The target is an SCP2 sterol-binding domain-containing protein from Acidithiobacillus, or possibly one domain of it: MERFLSIPWMEAYAAHCSADEALAAALKGFNASIEYGWLDTDYPNVYLTLVNGLPHGVTETLPKKAQLRVHASRETWMRIHQRELSGKKAFLTQQLQFRGSMLTLLKYMDPFNATFRRMGDIPANF

The starting binder is a nanobody: QVQLQESGGGLVQAGGSLRLSCAASGRTSSLFAMGWFRQAPGKEREFVATVTSRSGYTVYADFVKGRFTLSRDNAKNMVYLQMNSLKPEDTAVYYCGAKGGGRVNVRVGFIDYWGQGTQVTVSS

The predicted pose of the binder on its target:
Amino acid sequence: MERFLSIPWMEAYAAHCSADEALAAALKGFNASIEYGWLDTDYPNVYLTLVNGLPHGVTETLPKKAQLRVHASRETWMRIHQRELSGKKAFLTQQLQFRGSMLTLLKYMDPFNATFRRMGDIPANF
Amino acid sequence: QVQLQESGGGLVQAGGSLRLSCAASGRTSSLFAMGWFRQAPGKEREFVATVTSRSGYTVYADFVKGRFTLSRDNAKNMVYLQMNSLKPEDTAVYYCGAKGGGRVNVRVGFIDYWGQGTQVTVSS
Repeated sequence: MERFLSIPWMEAYAAHCSADEALAAALKGFNASIEYGWLDTDYPNVYLTLVNGLPHGVTETLPKKAQLRVHASRETWMRIHQRELSGKKAFLTQQLQFRGSMLTLLKYMDPFNATFRRMGDIPANF
Repeated sequence: QVQLQESGGGLVQAGGSLRLSCAASGRTSSLFAMGWFRQAPGKEREFVATVTSRSGYTVYADFVKGRFTLSRDNAKNMVYLQMNSLKPEDTAVYYCGAKGGGRVNVRVGFIDYWGQGTQVTVSS
């Protein structure tokens, strides 16, 4: 069992999402690197790059491409992973801090929320 | 590069079981994932199951429905597919596939290395 948002965890998460036909279809046209981070721990940020909605790479190095950033406390990430709190609700209540294009977030709100729900499919330590 | 060798295919009656094996050799330390794919006559090759190298996380296609279990032996660079409750529609050539580093995508079009395939035939 890997730490949440570690490189190995994110690789499993990306592999899981890439096999999901409905999710890939909903993310068609989305091209960005997403920074996942923490508000209250020293854990490093991790970056997932999507090309046309499909996972392309996972790194802890800041990529050159457009940057969307989502940060949460350890407790908020645990509640999202346990599906006690949706990603959308976490964003609307400011428990999930978003930086980046608001137009992009609103355009892809539903599939982004689905990606957060999929996090609960991958076992994690916190 | 990486070479993949499948074994364990054969003829089995519906409801039966088979265990497929895939041995990887060569530059296996660079592999992101290994797994199984299948191709029935007249159909496109489709994803069955993969396991990621670092975390050991297993991803299954929806049609598996708990009937197949993917396992691995990292020391031997082996992956296994235990297939239970086999149905005639599982009849296909089963291929071992592996993905090198860089991309974290398990779809057929992103697989870098393929084995020769092993026939699985399930009679009714």

The site centres on a helical stretch of the target from about Pro8 to Glu21, where small alanines sit among polar side chains. Around it lie the strand from Leu54 to Val58 and loops near both ends of the chain. Every structure and outcome here is computed rather than measured, with effects judged by comparing predicted interfaces. Each variant is built from the best design so far, called the parent, and compared with it.

Problem: The binder's Ser55, in CDR2, rests against the target's Glu2 and Pro8. What does S55I do?

Solution: Predicted binding is sharply reduced, and no reliable pose emerges. Isoleucine branches close to the backbone, a shape that may fit poorly here.

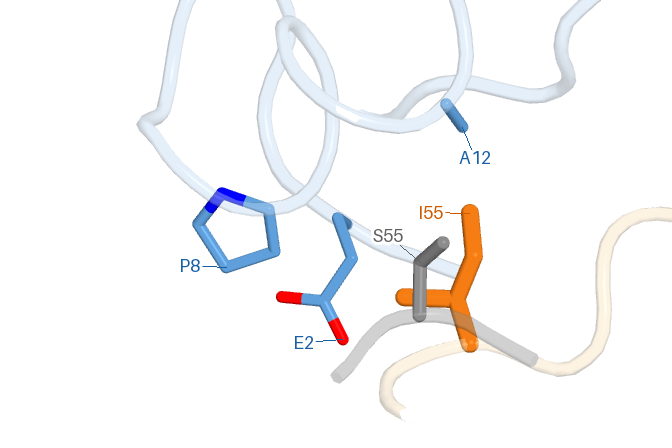
S55I near target Glu2, Pro8 and Ala12, with the old side chain gray, the new one orange and target residues blue. These views use one predicted model apiece and draw its polar contacts as dashes; the text counts only contacts that most of the models share.

Problem: Tyr57 in CDR2 lies against the target's Ala12, His16 and Ile122 and hydrogen bonds to His16. How does Y57M fare?

Solution: The variant is a far poorer predicted binder, with an uncertain placement. A flexible methionine probably cannot replace the flat ring and its hydroxyl.

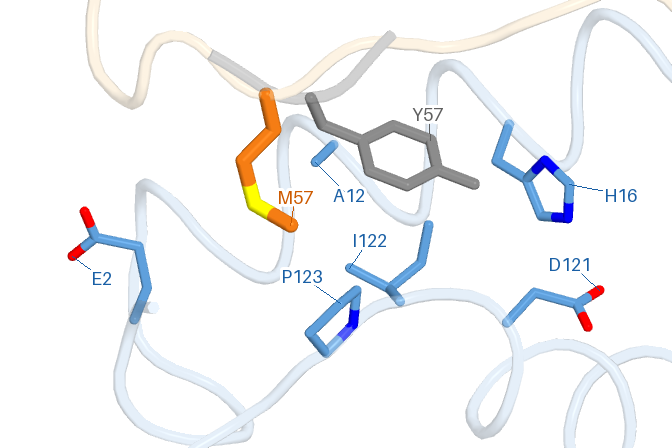
Y57M, with target residues including Ala12, His16 and Ile122.

Problem: Back at the binder's Ser55, beside target Glu2 and Pro8, what comes of S55W?

Solution: Predicted binding is essentially unchanged, so the parent stays. Tryptophan keeps serine's contacts and also reaches the target's Met1, Trp9, Ala12, Ile122 and Pro123. However, the binder's Tyr57 loses its packing and hydrogen bond with His16, so gain and loss may cancel.

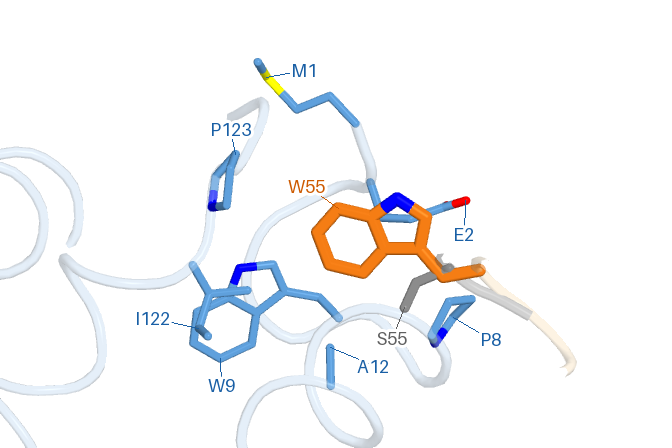
S55W among target Met1, Glu2, Pro8, Trp9, Ala12, Ile122 and Pro123.

Problem: S55R puts a positive charge where the same serine meets the target's Glu2 and Pro8. What follows?

Solution: Predicted affinity is much lower, and the complex cannot be modelled with confidence. A nearby glutamate does not guarantee a salt bridge. Since tryptophan is tolerated, the trouble is more likely charge or shape than size.

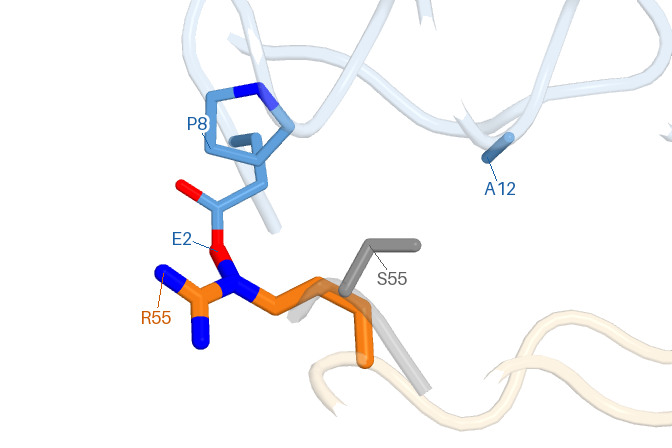
S55R beside target Glu2, Pro8 and Ala12.

Problem: Arg54 in CDR2 touches the target's Pro8 and Glu11 and forms a salt bridge with the latter. What is the effect of R54Y?

Solution: The mutation is predicted to diminish binding greatly, leaving no dependable pose. Tyrosine offers bulk without positive charge, which points to the lost salt bridge.

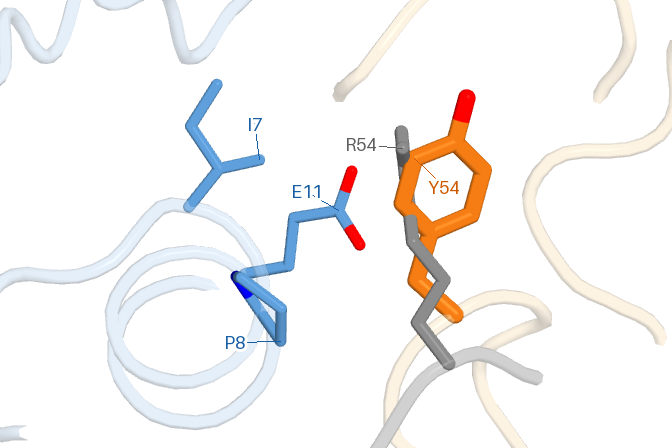
R54Y with target Ile7, Pro8 and Glu11.

Problem: Val104 in CDR3 nestles between Ala14 of the target helix and Pro55, Gly57 and Val58 of the strand. What happens with V104D?

Solution: Predicted binding is severely reduced, and the binder's position becomes unclear. Aspartate would probably have to shed its water in a largely nonpolar patch, close to the target's negative Glu11.

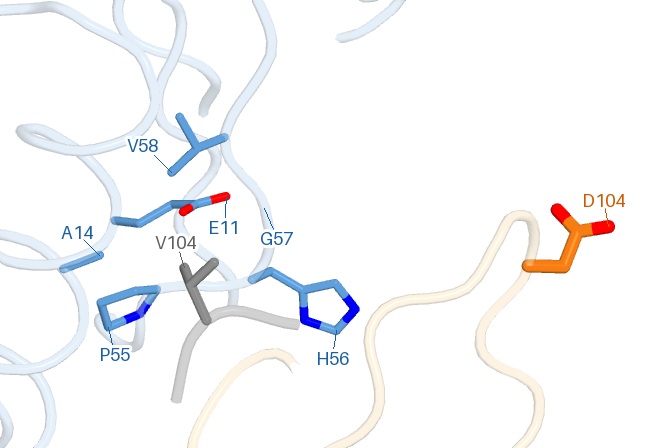
V104D laid onto the parent's pose, with target Glu11, Ala14 and Pro55 through Val58.

Problem: Y57W changes the binder ring that meets target Ala12, His16 and Ile122. How does tryptophan compare with tyrosine?

Solution: Predicted affinity is lower, though the drop is smaller than with methionine. No trustworthy pose shows why, but an aromatic face may preserve some packing without matching tyrosine's shape or hydrogen bonding.

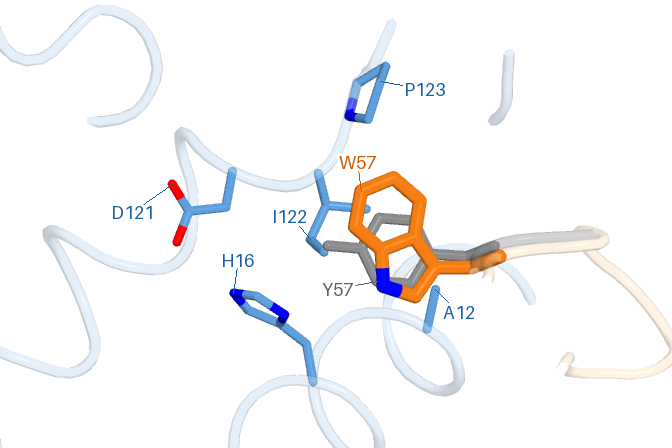
Y57W near target Ala12, His16, Asp121, Ile122 and Pro123.

Problem: Val106 in CDR3 covers the target's Ala15, while its backbone hydrogen bonds to Ser18. Where does V106D lead?

Solution: It is expected to reduce affinity heavily, and it yields no settled pose. Aspartate could in principle make the same backbone bond, so the likely cost is a charge pressed against alanine's methyl group.

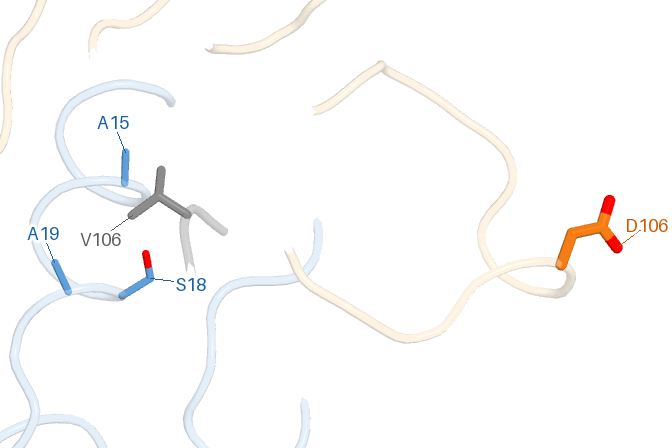
V106D laid onto the parent's pose, beside target Ala15, Ser18 and Ala19.

Problem: R54G removes the binder side chain that lies on target Pro8 and pairs with Glu11. What is the result?

Solution: This is a much poorer predicted binder, with no convincing placement. A large and a tiny neutral replacement fare alike, suggesting that arginine's charge and reach are what count.

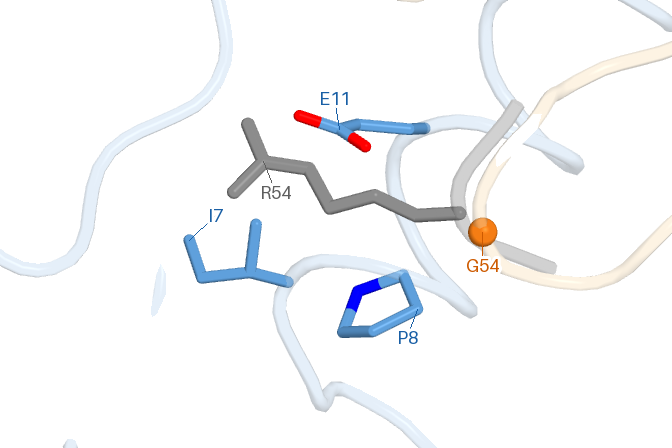
R54G with target Ile7, Pro8 and Glu11.

Problem: Arg107 in CDR3 forms a salt bridge with the target's Glu21, hydrogen bonds to the Ser18 backbone and touches Leu54. What does R107M do?

Solution: Predicted affinity stays about level, and the mutation is not kept. Methionine gives up those interactions and settles against target Ser18 and Ala19, while the binder's Val104 gains packing and a backbone hydrogen bond with target His56. Either these compensate, or this salt bridge is worth little.

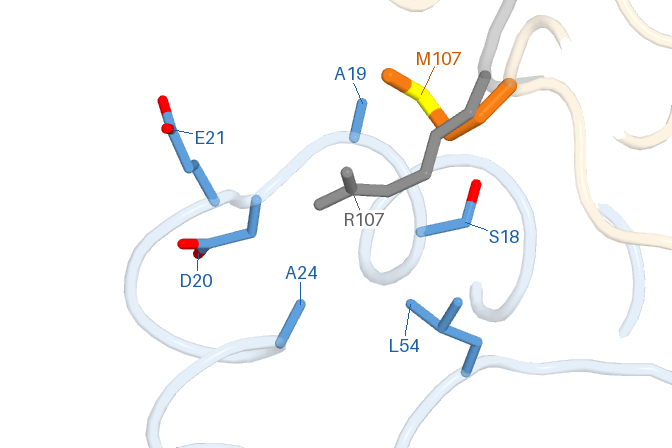
R107M with target Ser18 through Glu21, Ala24 and Leu54.

Problem: Thr52 in CDR2 only grazes the target's Glu11, Ala12 and Ala15. What happens when T52V trades its hydroxyl for a methyl?

Solution: Predicted binding is greatly improved, and this variant becomes the parent. Valine brushes the same residues just as lightly, and the binder's Arg107 gains packing against target Ser18, so the contacts hardly explain the effect. Perhaps a nonpolar group suits the neighbouring alanines or steadies the loop.

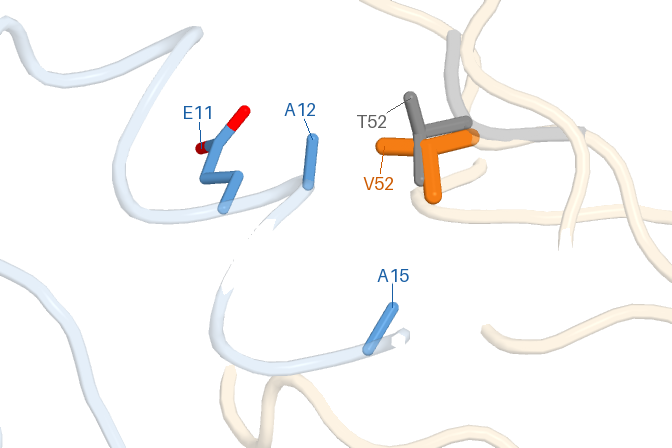
T52V facing target Glu11, Ala12 and Ala15.

Problem: In the new parent, Gly102 of CDR3 makes only glancing contact with the target's His56 and Gly57. How does G102H fare?

Solution: It is predicted to diminish binding. Histidine gains no real contact, and the binder's Arg103 loses a hydrogen bond to target His56. Glycine may allow a loop shape that positions its neighbour.

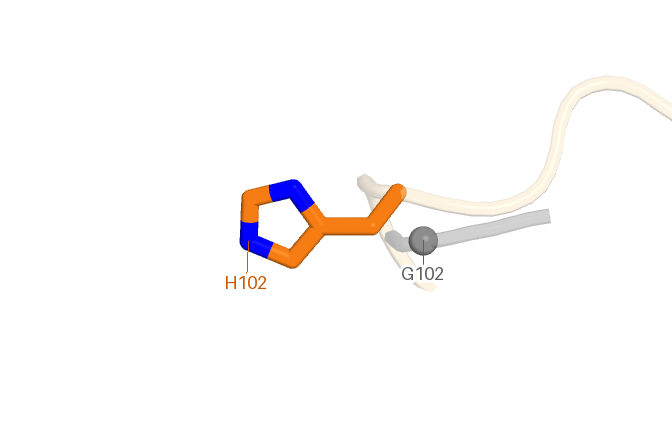
G102H, with no target residue close enough to be drawn.

Problem: Asn105 in CDR3 touches the target's Ser18 and hydrogen bonds to the backbone of Pro55. What comes of N105Y?

Solution: Predicted affinity is far lower. Tyrosine exchanges those contacts for packing on target Leu54. The binder also loses the Arg103 hydrogen bond to target His56, along with packing of Phe32 on target Ala15 and Tyr57 on target Pro123. Such scattered losses suggest that the ring shifts the whole binder.

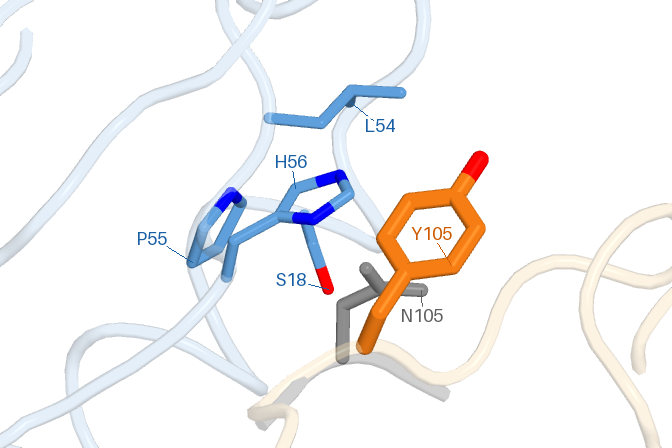
N105Y beside target Ser18, Leu54, Pro55 and His56.

Problem: V104L lengthens the binder side chain that sits among target Ala14, Pro55, Gly57 and Val58. What does the extra carbon do?

Solution: The variant is a poorer predicted binder. Leucine keeps Ala14 and Val58 and reaches target Glu11, but leaves Pro55 and Gly57, and the binder's Tyr57 slips off target Pro123. Staying nonpolar seems less costly than adding a charge, yet valine's compact shape apparently fits more snugly.

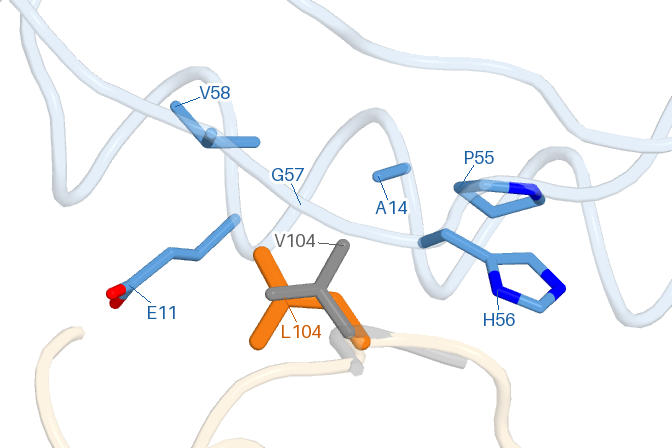
V104L with target Glu11, Ala14 and Pro55 through Val58.

Problem: The parent's Arg107 pairs with target Glu21, hydrogen bonds to the Ser18 backbone and lies against Ser18 and Leu54. What is the effect of R107N?

Solution: It is expected to enhance affinity, and it is carried forward. Asparagine replaces the salt bridge with a hydrogen bond to Glu21, keeps the Leu54 contact and the bond to the Ser18 backbone, and adds a bond from its own backbone to Ser18.

Elsewhere, the binder's Val52 now meets target Ala12, and Tyr57 touches target Glu2 and bonds to its backbone. In exchange, Tyr57, Val59 and Asn105 lose packing on target His16, Ala15 and Ser18, respectively. A short polar side chain may satisfy these partners with less flexibility to give up than arginine, while making bonds that methionine cannot.

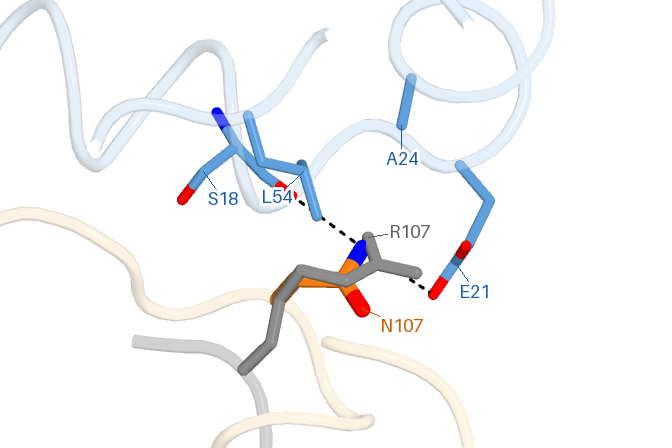
R107N with target Ser18, Glu21, Ala24 and Leu54.

The best design overall is T52V/R107N, a far better predicted binder than the start, with a confidently modelled interface: QVQLQESGGGLVQAGGSLRLSCAASGRTSSLFAMGWFRQAPGKEREFVATVVSRSGYTVYADFVKGRFTLSRDNAKNMVYLQMNSLKPEDTAVYYCGAKGGGRVNVNVGFIDYWGQGTQVTVSS

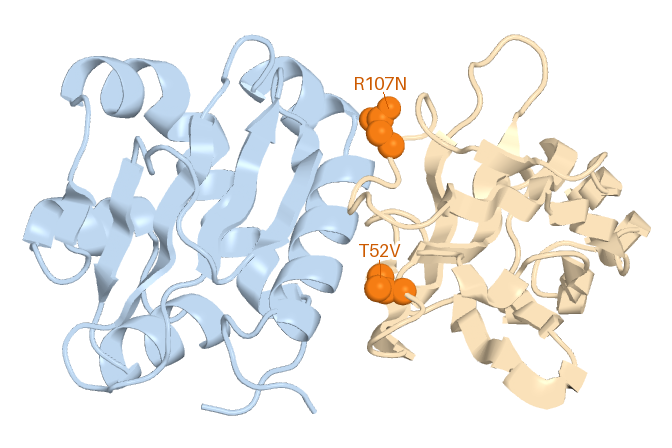
The whole final complex, with the target pale blue, the binder pale orange and the side chains of T52V/R107N as orange spheres.

For this target, the predictions favor compact nonpolar side chains facing the helix's alanines, namely valine at binder positions 52, 104 and 106. They also favor Arg54 paired with target Glu11, and Tyr57 spread between the helix and the terminal loops. In CDR3 they prefer glycine at 102 and short, polar asparagines at 105 and 107. The binder's Phe32, Phe47, Val59 and Phe110 add packing, and its Asp62 forms a salt bridge with target Arg118, though none of these is varied.

The changes to avoid, by the same predictions, are negative charge at 104 or 106, extra bulk at 102, 104 or 105, loss of Arg54 or Tyr57, and isoleucine or arginine at 55. Tryptophan is tolerated at 55, but its wider contact brings no clear predicted gain, so a close match in shape and polarity appears to matter more here than covering more surface.